Engineer: The target is azurin, a bacterial copper protein that carries electrons. Its site consists of several loops and a neighbouring helix.

Target sequence: MRYIISALLGSMLFVANAAQANECELSIDGNDNMRFDTKEMSVPASCDEVTVTLHHTGKLDKKVMGHNWVLSEAGDMQSVVQQGMSAGMDNNYVPDSDAVIAATDVIGGGEETSVTFSTEGMSADTDYKFFCTFPGHSAIMQGSFAIKE

Starting minibinder, 89 residues: SMEEALAGKSEPEQYEILLDRAKGLIELLGLIMAATAAILRDNPGMDPEFRRRYEAALRDQDRHRRMLVRRYKRLQVEHRAAKARAAAQ

Here is the predicted structure of the unmutated complex.
């Protein structure tokens, strides 16, 4: 009697659950021309948490062409940018402020970083912006973030 | 953090740290402005929307740099005053 059947059925269940989480995971590129590769980002309202991964596709060092990804309400962007300059590189150019909903580290060319944040307190009716707070970048490196019904 | 960098320092030393940081930011914004200007010069046929954004960015960078220069000058005055207070003790 030969019986060799038990190990092949367990792995299929985990793959199905991973596919459902992808709606709440976003990626974005920043480059050596001070540009993000998109001006719009969104997630469905069903996301309790969002993960954003930033890739720096350039080659320049973070001290001279650093990028991060910072999220705030649209009306708070300019204050976050200005206070971020004063916070310095050691704080990733991000101020200690309740206006900051989420922020990644500052990265240089060839690097990547991510942030995971709760959508608690966010709504489809509020205007959000994402932007880079590296000195001098935000006027170009910004876009809209939306919670979609 | 800035709070950590300043912790335990005398008042004159705190101003020296702040002055060094402001000078570094002024220099960095100068380099970013040069890079932005080079993008504009090297791409005369760029999409008009992108050209307007780079031109606006250059103005914004200049405004922040001028703000930092004013802060640097104010910090120099405060630093001299702090040194004078420390020497009087």

Analyst: The binder faces that site with its second and third helices. All structures are computed, and every outcome comes from comparing predicted interfaces rather than from measurement. Each step substitutes binder residues in the reference, the best design so far.

Engineer: What does Arg21Gln + Ile32Leu do in helix 2?

Analyst: It ranks far lower. Gln21 trades faint contacts around azurin's Asp90 for a hydrogen bond to its Ser86 backbone, while Leu32 lies against target His137 instead of Phe134. Neither substitution can be blamed individually.

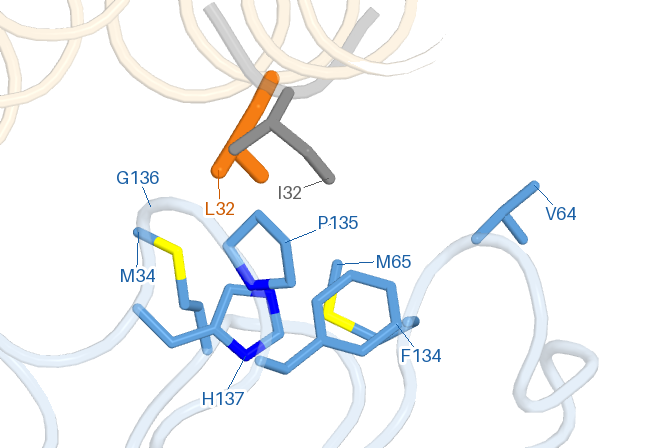
Ile32Leu, with the old side chain gray, the new one orange, and target residues, including Phe134 and His137, blue. In every panel, a dashed line is a polar contact in that particular model; the text counts only contacts that most of the models share.

Engineer: And Arg21His alone?

Analyst: The modelled interface deteriorates sharply. Histidine rests on azurin's Ser86, whereas arginine grazes its Ala87, Gly88 and Asp90. Losing a positive charge near that aspartate may matter in this background.

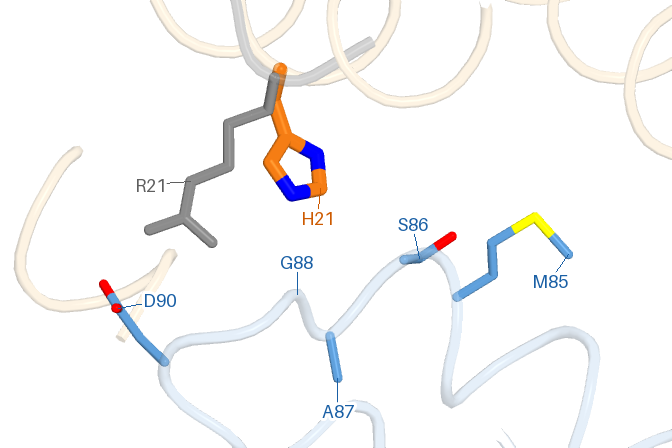
Arg21His near target Ser86 and Asp90.

Engineer: What about Leu25Met, one turn along?

Analyst: It is predicted to be strongly deleterious. Methionine settles against azurin's Met85 and Pro135, which leucine only brushes, and binder Ile32 also gains contact with that proline. The added contacts do not explain the loss.

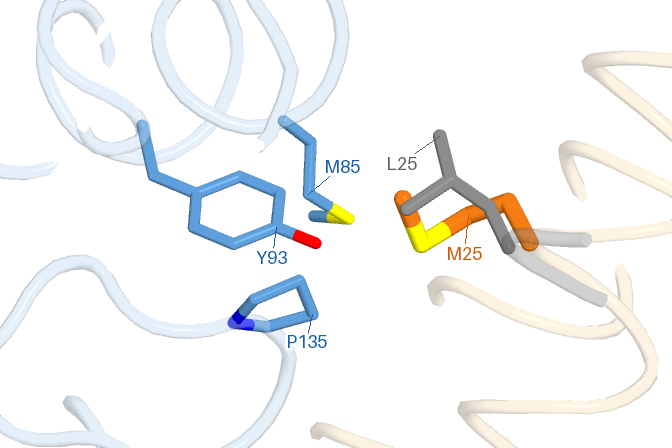
Leu25Met beside target Met85, Tyr93 and Pro135.

Engineer: How does Ile32Glu + His64Arg fare, spanning both helices?

Analyst: It ranks far lower, with no reliable placement on azurin. The original residues meet target Phe134 and Met85, respectively. Charges may suit those nonpolar surfaces poorly, though the two effects cannot be separated.

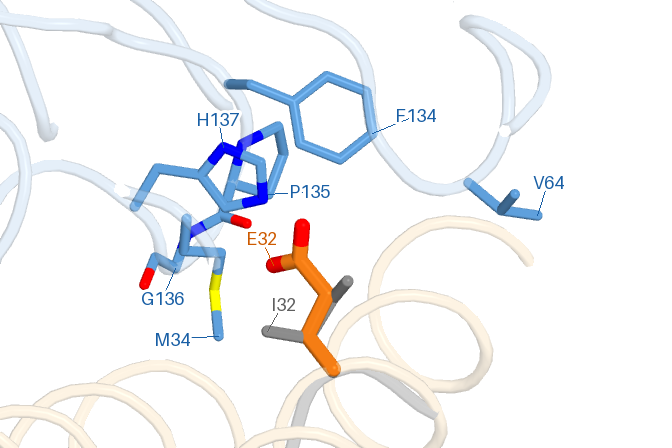
Ile32Glu overlaid on the reference pose, near target Phe134 and His137.

Engineer: What happens with Tyr54Met + Ala57Val in helix 3?

Analyst: The modelled interface deteriorates greatly. Both new residues touch azurin's Met34 and Ile140, but the tyrosine's hydrogen bond to its Asn33 backbone disappears. The binder shifts, taking its Leu28 and Leu29 off target Pro135, so changes in one helix appear to disturb the other.

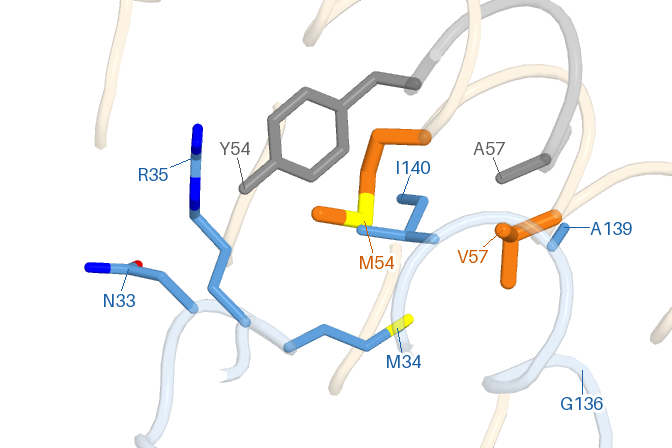
Tyr54Met + Ala57Val among target Asn33, Met34 and Ile140.

Engineer: And Arg53His, in the same helix?

Analyst: It ranks far lower. Arginine sits near a like charge, azurin's Lys39, yet the mostly neutral histidine leaves the binder's position uncertain. Removing that repulsion is apparently not enough.

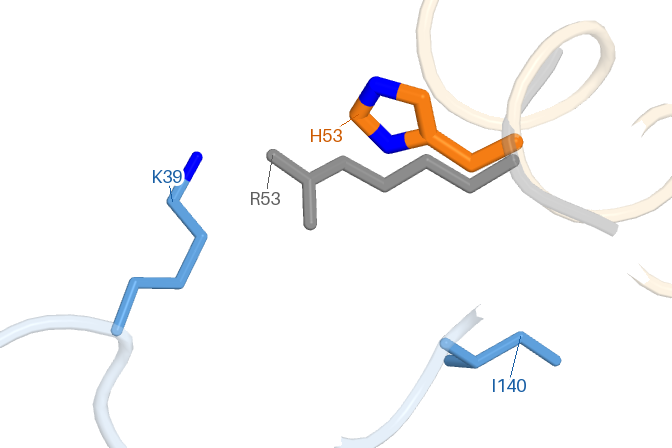
Arg53His overlaid on the reference pose, near target Lys39 and Ile140.

Engineer: What does Leu29Tyr do in helix 2?

Analyst: It is predicted to be deleterious. Tyrosine keeps leucine's contact with azurin's Pro135, reaches its Met85 and hydrogen-bonds to its Gly136 backbone. Those contacts offer no clear reason for the decline.

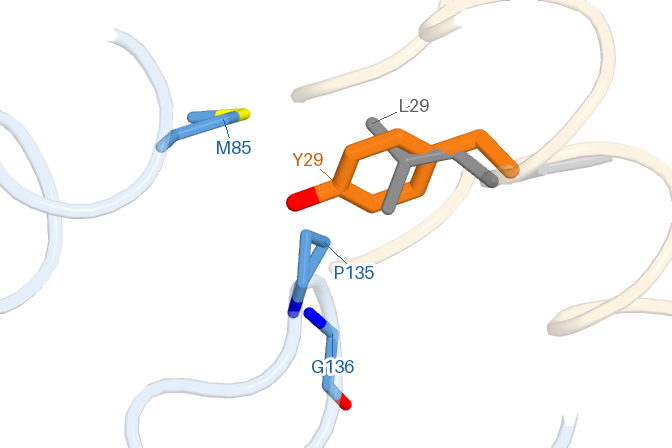
Leu29Tyr beside target Met85, Pro135 and Gly136.

Engineer: How about Tyr54Ile by itself?

Analyst: It ranks far lower. Isoleucine meets azurin's Met34 and Ile140 but cannot supply the hydrogen bond to its Asn33. Again the pose shifts, and binder Leu28 and Leu29 leave target Pro135. Tyrosine's ring and hydroxyl probably help hold the binder in register.

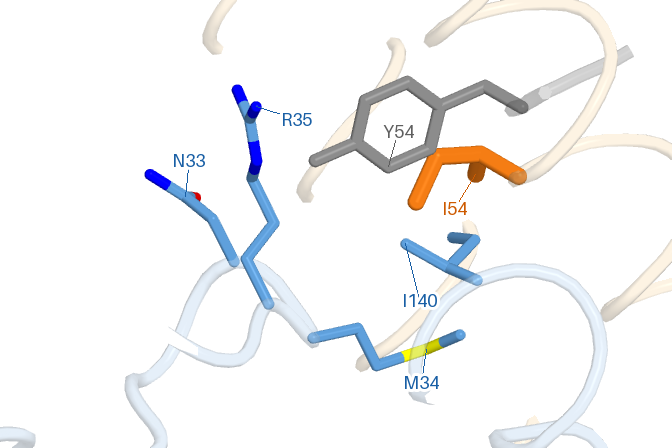
Tyr54Ile among target Asn33, Met34, Arg35 and Ile140.

Engineer: And Arg21Glu?

Analyst: The prediction is strongly deleterious. Glutamate only skims azurin's Ser86, and reversing the charge plausibly forfeits arginine's attraction to target Asp90.

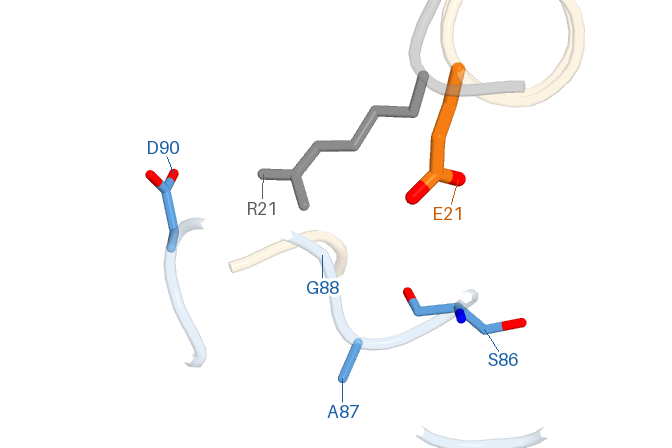
Arg21Glu near target Ser86 and Asp90.

Engineer: What comes of Thr36Phe in helix 2?

Analyst: The modelled interface deteriorates severely, leaving no dependable pose. Threonine lightly touches azurin's Met34, and there may be too little room for an aromatic ring.

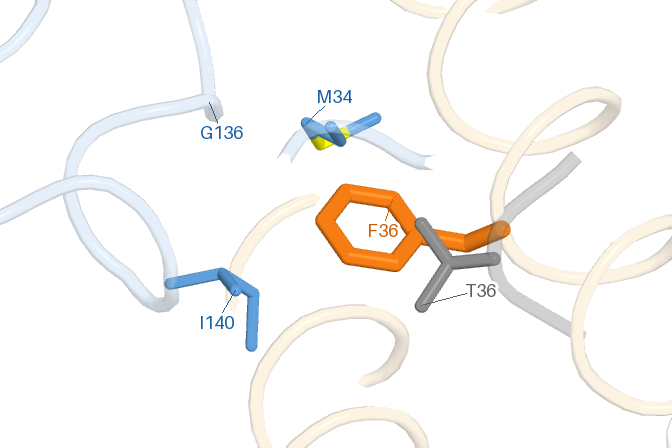
Thr36Phe near target Met34, Gly136 and Ile140.

Engineer: And Arg21Val + Ala57Phe?

Analyst: That pair ranks far lower and cannot be placed with confidence. Binder Ala57 sits against azurin's Ile140, where phenylalanine could crowd the interface, but losing Arg21 could also be responsible.

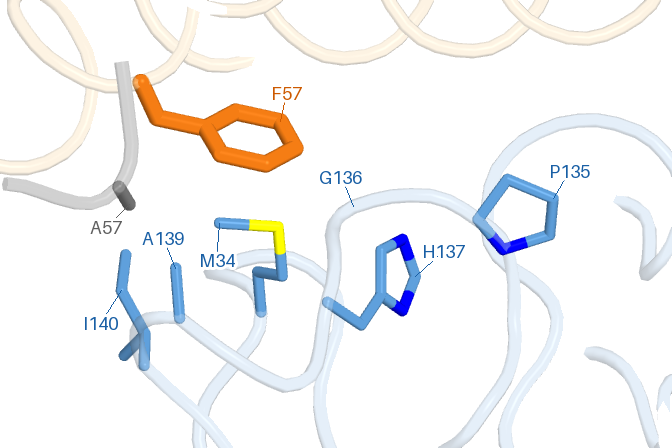
Ala57Phe near target Met34, Ala139 and Ile140.

Engineer: What about Arg53Asp?

Analyst: The modelled interface improves, and this becomes the reference. A positive side chain near azurin's Lys39 gives way to a negative one that forms a salt bridge with its Arg35. Binder Tyr54 also gains contact with target Met34. Given the histidine result, the benefit probably depends on supplying a complementary charge.

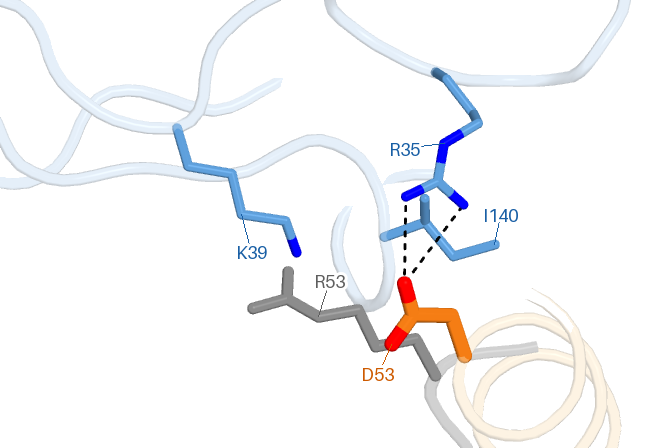
Arg53Asp beside target Arg35 and Lys39.

Engineer: With Asp53 in place, what does Phe50Glu + Leu68Trp do in helix 3?

Analyst: It ranks higher, and both substitutions carry forward. Leu68 has no consistent partner, whereas the larger tryptophan reaches azurin's Met85 and Ser86. Glu50 only grazes target Arg35, against which phenylalanine rested. The tryptophan's reach is a plausible explanation, but this step does not isolate it.

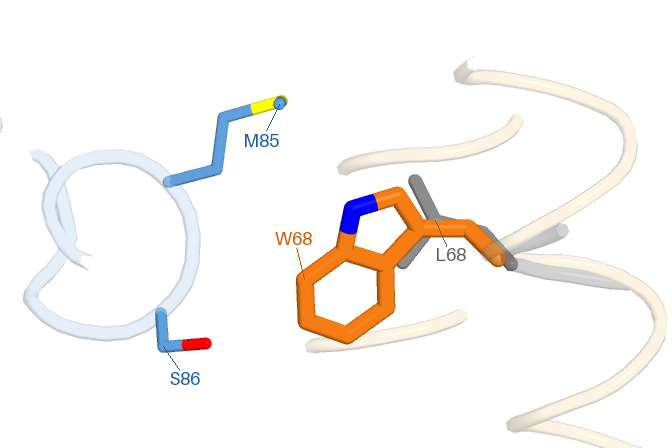
Leu68Trp beside target Met85 and Ser86.

Engineer: And His64Trp, one turn away?

Analyst: It is predicted to be neutral, so His64 stays. Tryptophan retains the contact with azurin's Met85 and adds its Val81 and Gln82, covering more of that helix without an evident benefit.

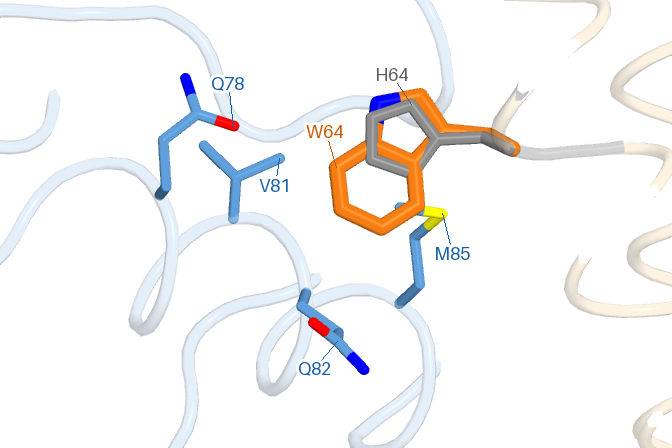
His64Trp beside target Val81, Gln82 and Met85.

Engineer: How does Leu29Ile + Thr36Ile compare?

Analyst: It ranks far below the reference. Ile36 sits more firmly against azurin's Met34, but Ile29 loses its hold on target Pro135. Binder Arg21 also loses a salt bridge that the reference makes with target Asp90, while binder Leu25 and Asp60 leave target Pro135 and Ala139, respectively. Branching near the backbone may fit position 29 poorly, though either substitution could contribute.

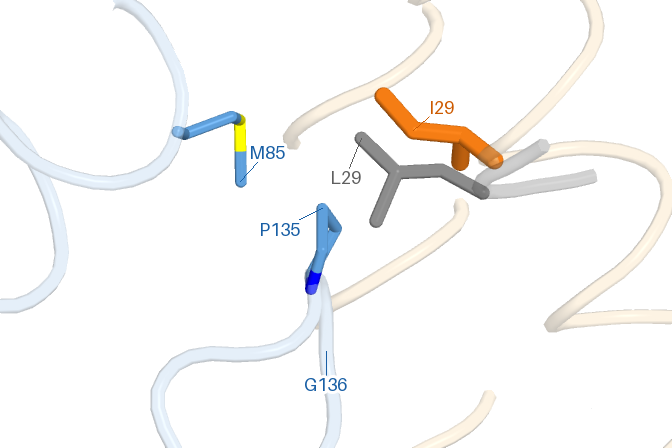
Leu29Ile near target Met85, Pro135 and Gly136.

Engineer: What about Ala57Phe + Trp68Gln?

Analyst: The modelled interface deteriorates sharply, and no trustworthy pose emerges. The pair replaces the alanine on azurin's Ile140 and the tryptophan on its Met85 and Ser86. Both variants containing Phe57 fare badly, which suggests crowding, but neither tests it alone.

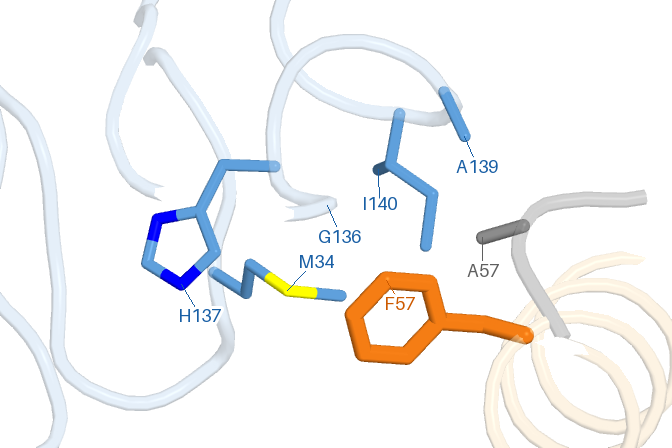
Ala57Phe near target Gly136, Ala139 and Ile140.

Engineer: And Lys23Ala in helix 2?

Analyst: The ranking is essentially unchanged, and Lys23 stays. Neither side chain makes a lasting contact with azurin, which probably explains the indifference.

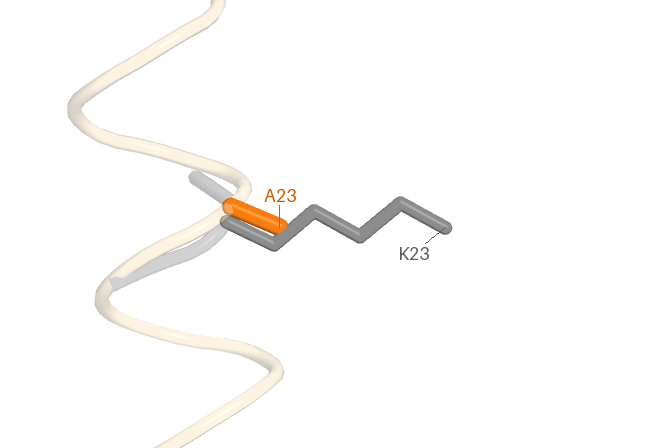
Lys23Ala, with no target residue close enough to draw.

Engineer: What does Arg21His + Ile32Gln do?

Analyst: It is predicted to be beneficial and becomes the reference. His21 exchanges the salt bridge with azurin's Asp90 for a hydrogen bond to its Met85 backbone. Where Ile32 by now only brushes the target loops, Gln32 hydrogen-bonds to their His137 and Val64, the latter through its backbone. Binder Asp53 also gains contact with target Ile140. Since Arg21His alone ranks far lower in the starting design, its effect seems to depend on Gln32 or the other retained substitutions, or to be outweighed by Gln32.

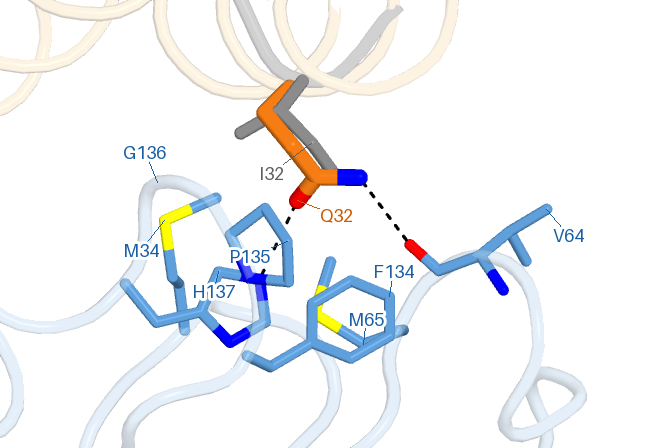
Ile32Gln among target Val64, Phe134 and His137.

Engineer: And Glu50Asp?

Analyst: The modelled interface holds about level, so Glu50 stays. The shorter aspartate turns a faint contact with azurin's Arg35 into a salt bridge. That may add little because binder Asp53 already pairs with the same arginine.

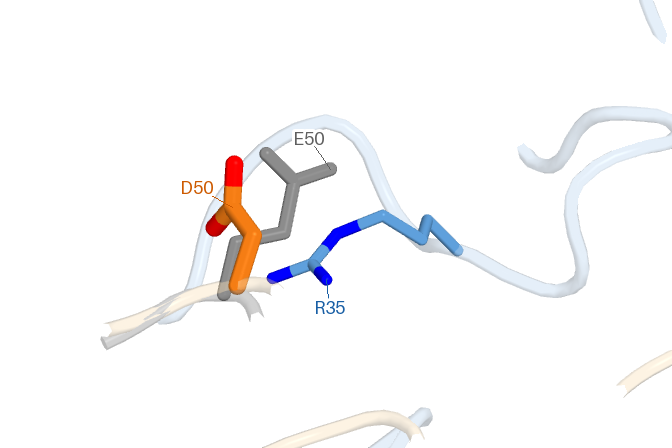
Glu50Asp beside target Arg35.

Engineer: Which design ranks highest overall?

Analyst: The one carrying Arg21His + Ile32Gln + Phe50Glu + Arg53Asp + Leu68Trp. It ranks far above the start, with a confidently predicted interface.

Its sequence: SMEEALAGKSEPEQYEILLDHAKGLIELLGLQMAATAAILRDNPGMDPEERRDYEAALRDQDRHRRMWVRRYKRLQVEHRAAKARAAAQ

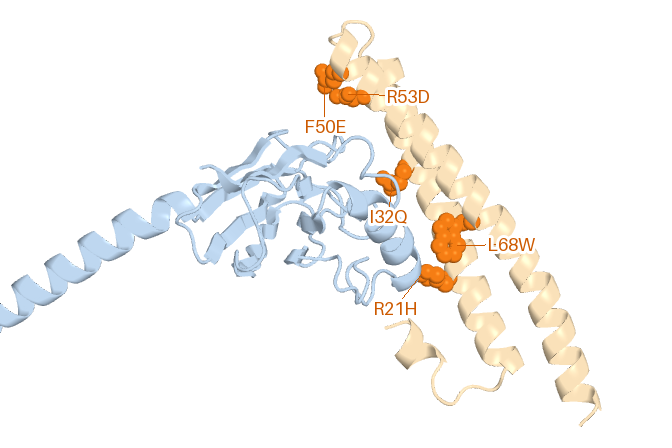
The final complex, with azurin pale blue, the binder pale orange, and side chains that differ from the start as orange spheres.

Engineer: What does this target want from a binder?

Analyst: The predictions favor nonpolar packing supported by well-placed polar groups. On binder helix 2, that means leucines at 25, 28 and 29 around azurin's Pro135, with His21 and Gln32 together providing hydrogen bonds. On helix 3, they favor an acidic residue at 53 facing target Arg35 and Lys39, tyrosine at 54 reaching the target Asn33 backbone, and probably a small residue at 57 against target Ile140. Binder Gln61 hydrogen-bonds to azurin's Gly136 backbone, while binder His64 and Trp68, the latter introduced with Glu50, cover target Met85.

The predictions argue against replacing the binder's Tyr54, Leu25 or Leu29, and against phenylalanine at 36 and probably 57. Replacing Arg21 alone in the starting design is also disfavored. Extra contacts do not guarantee a higher rank, so each substitution is best judged by its effect on both helices.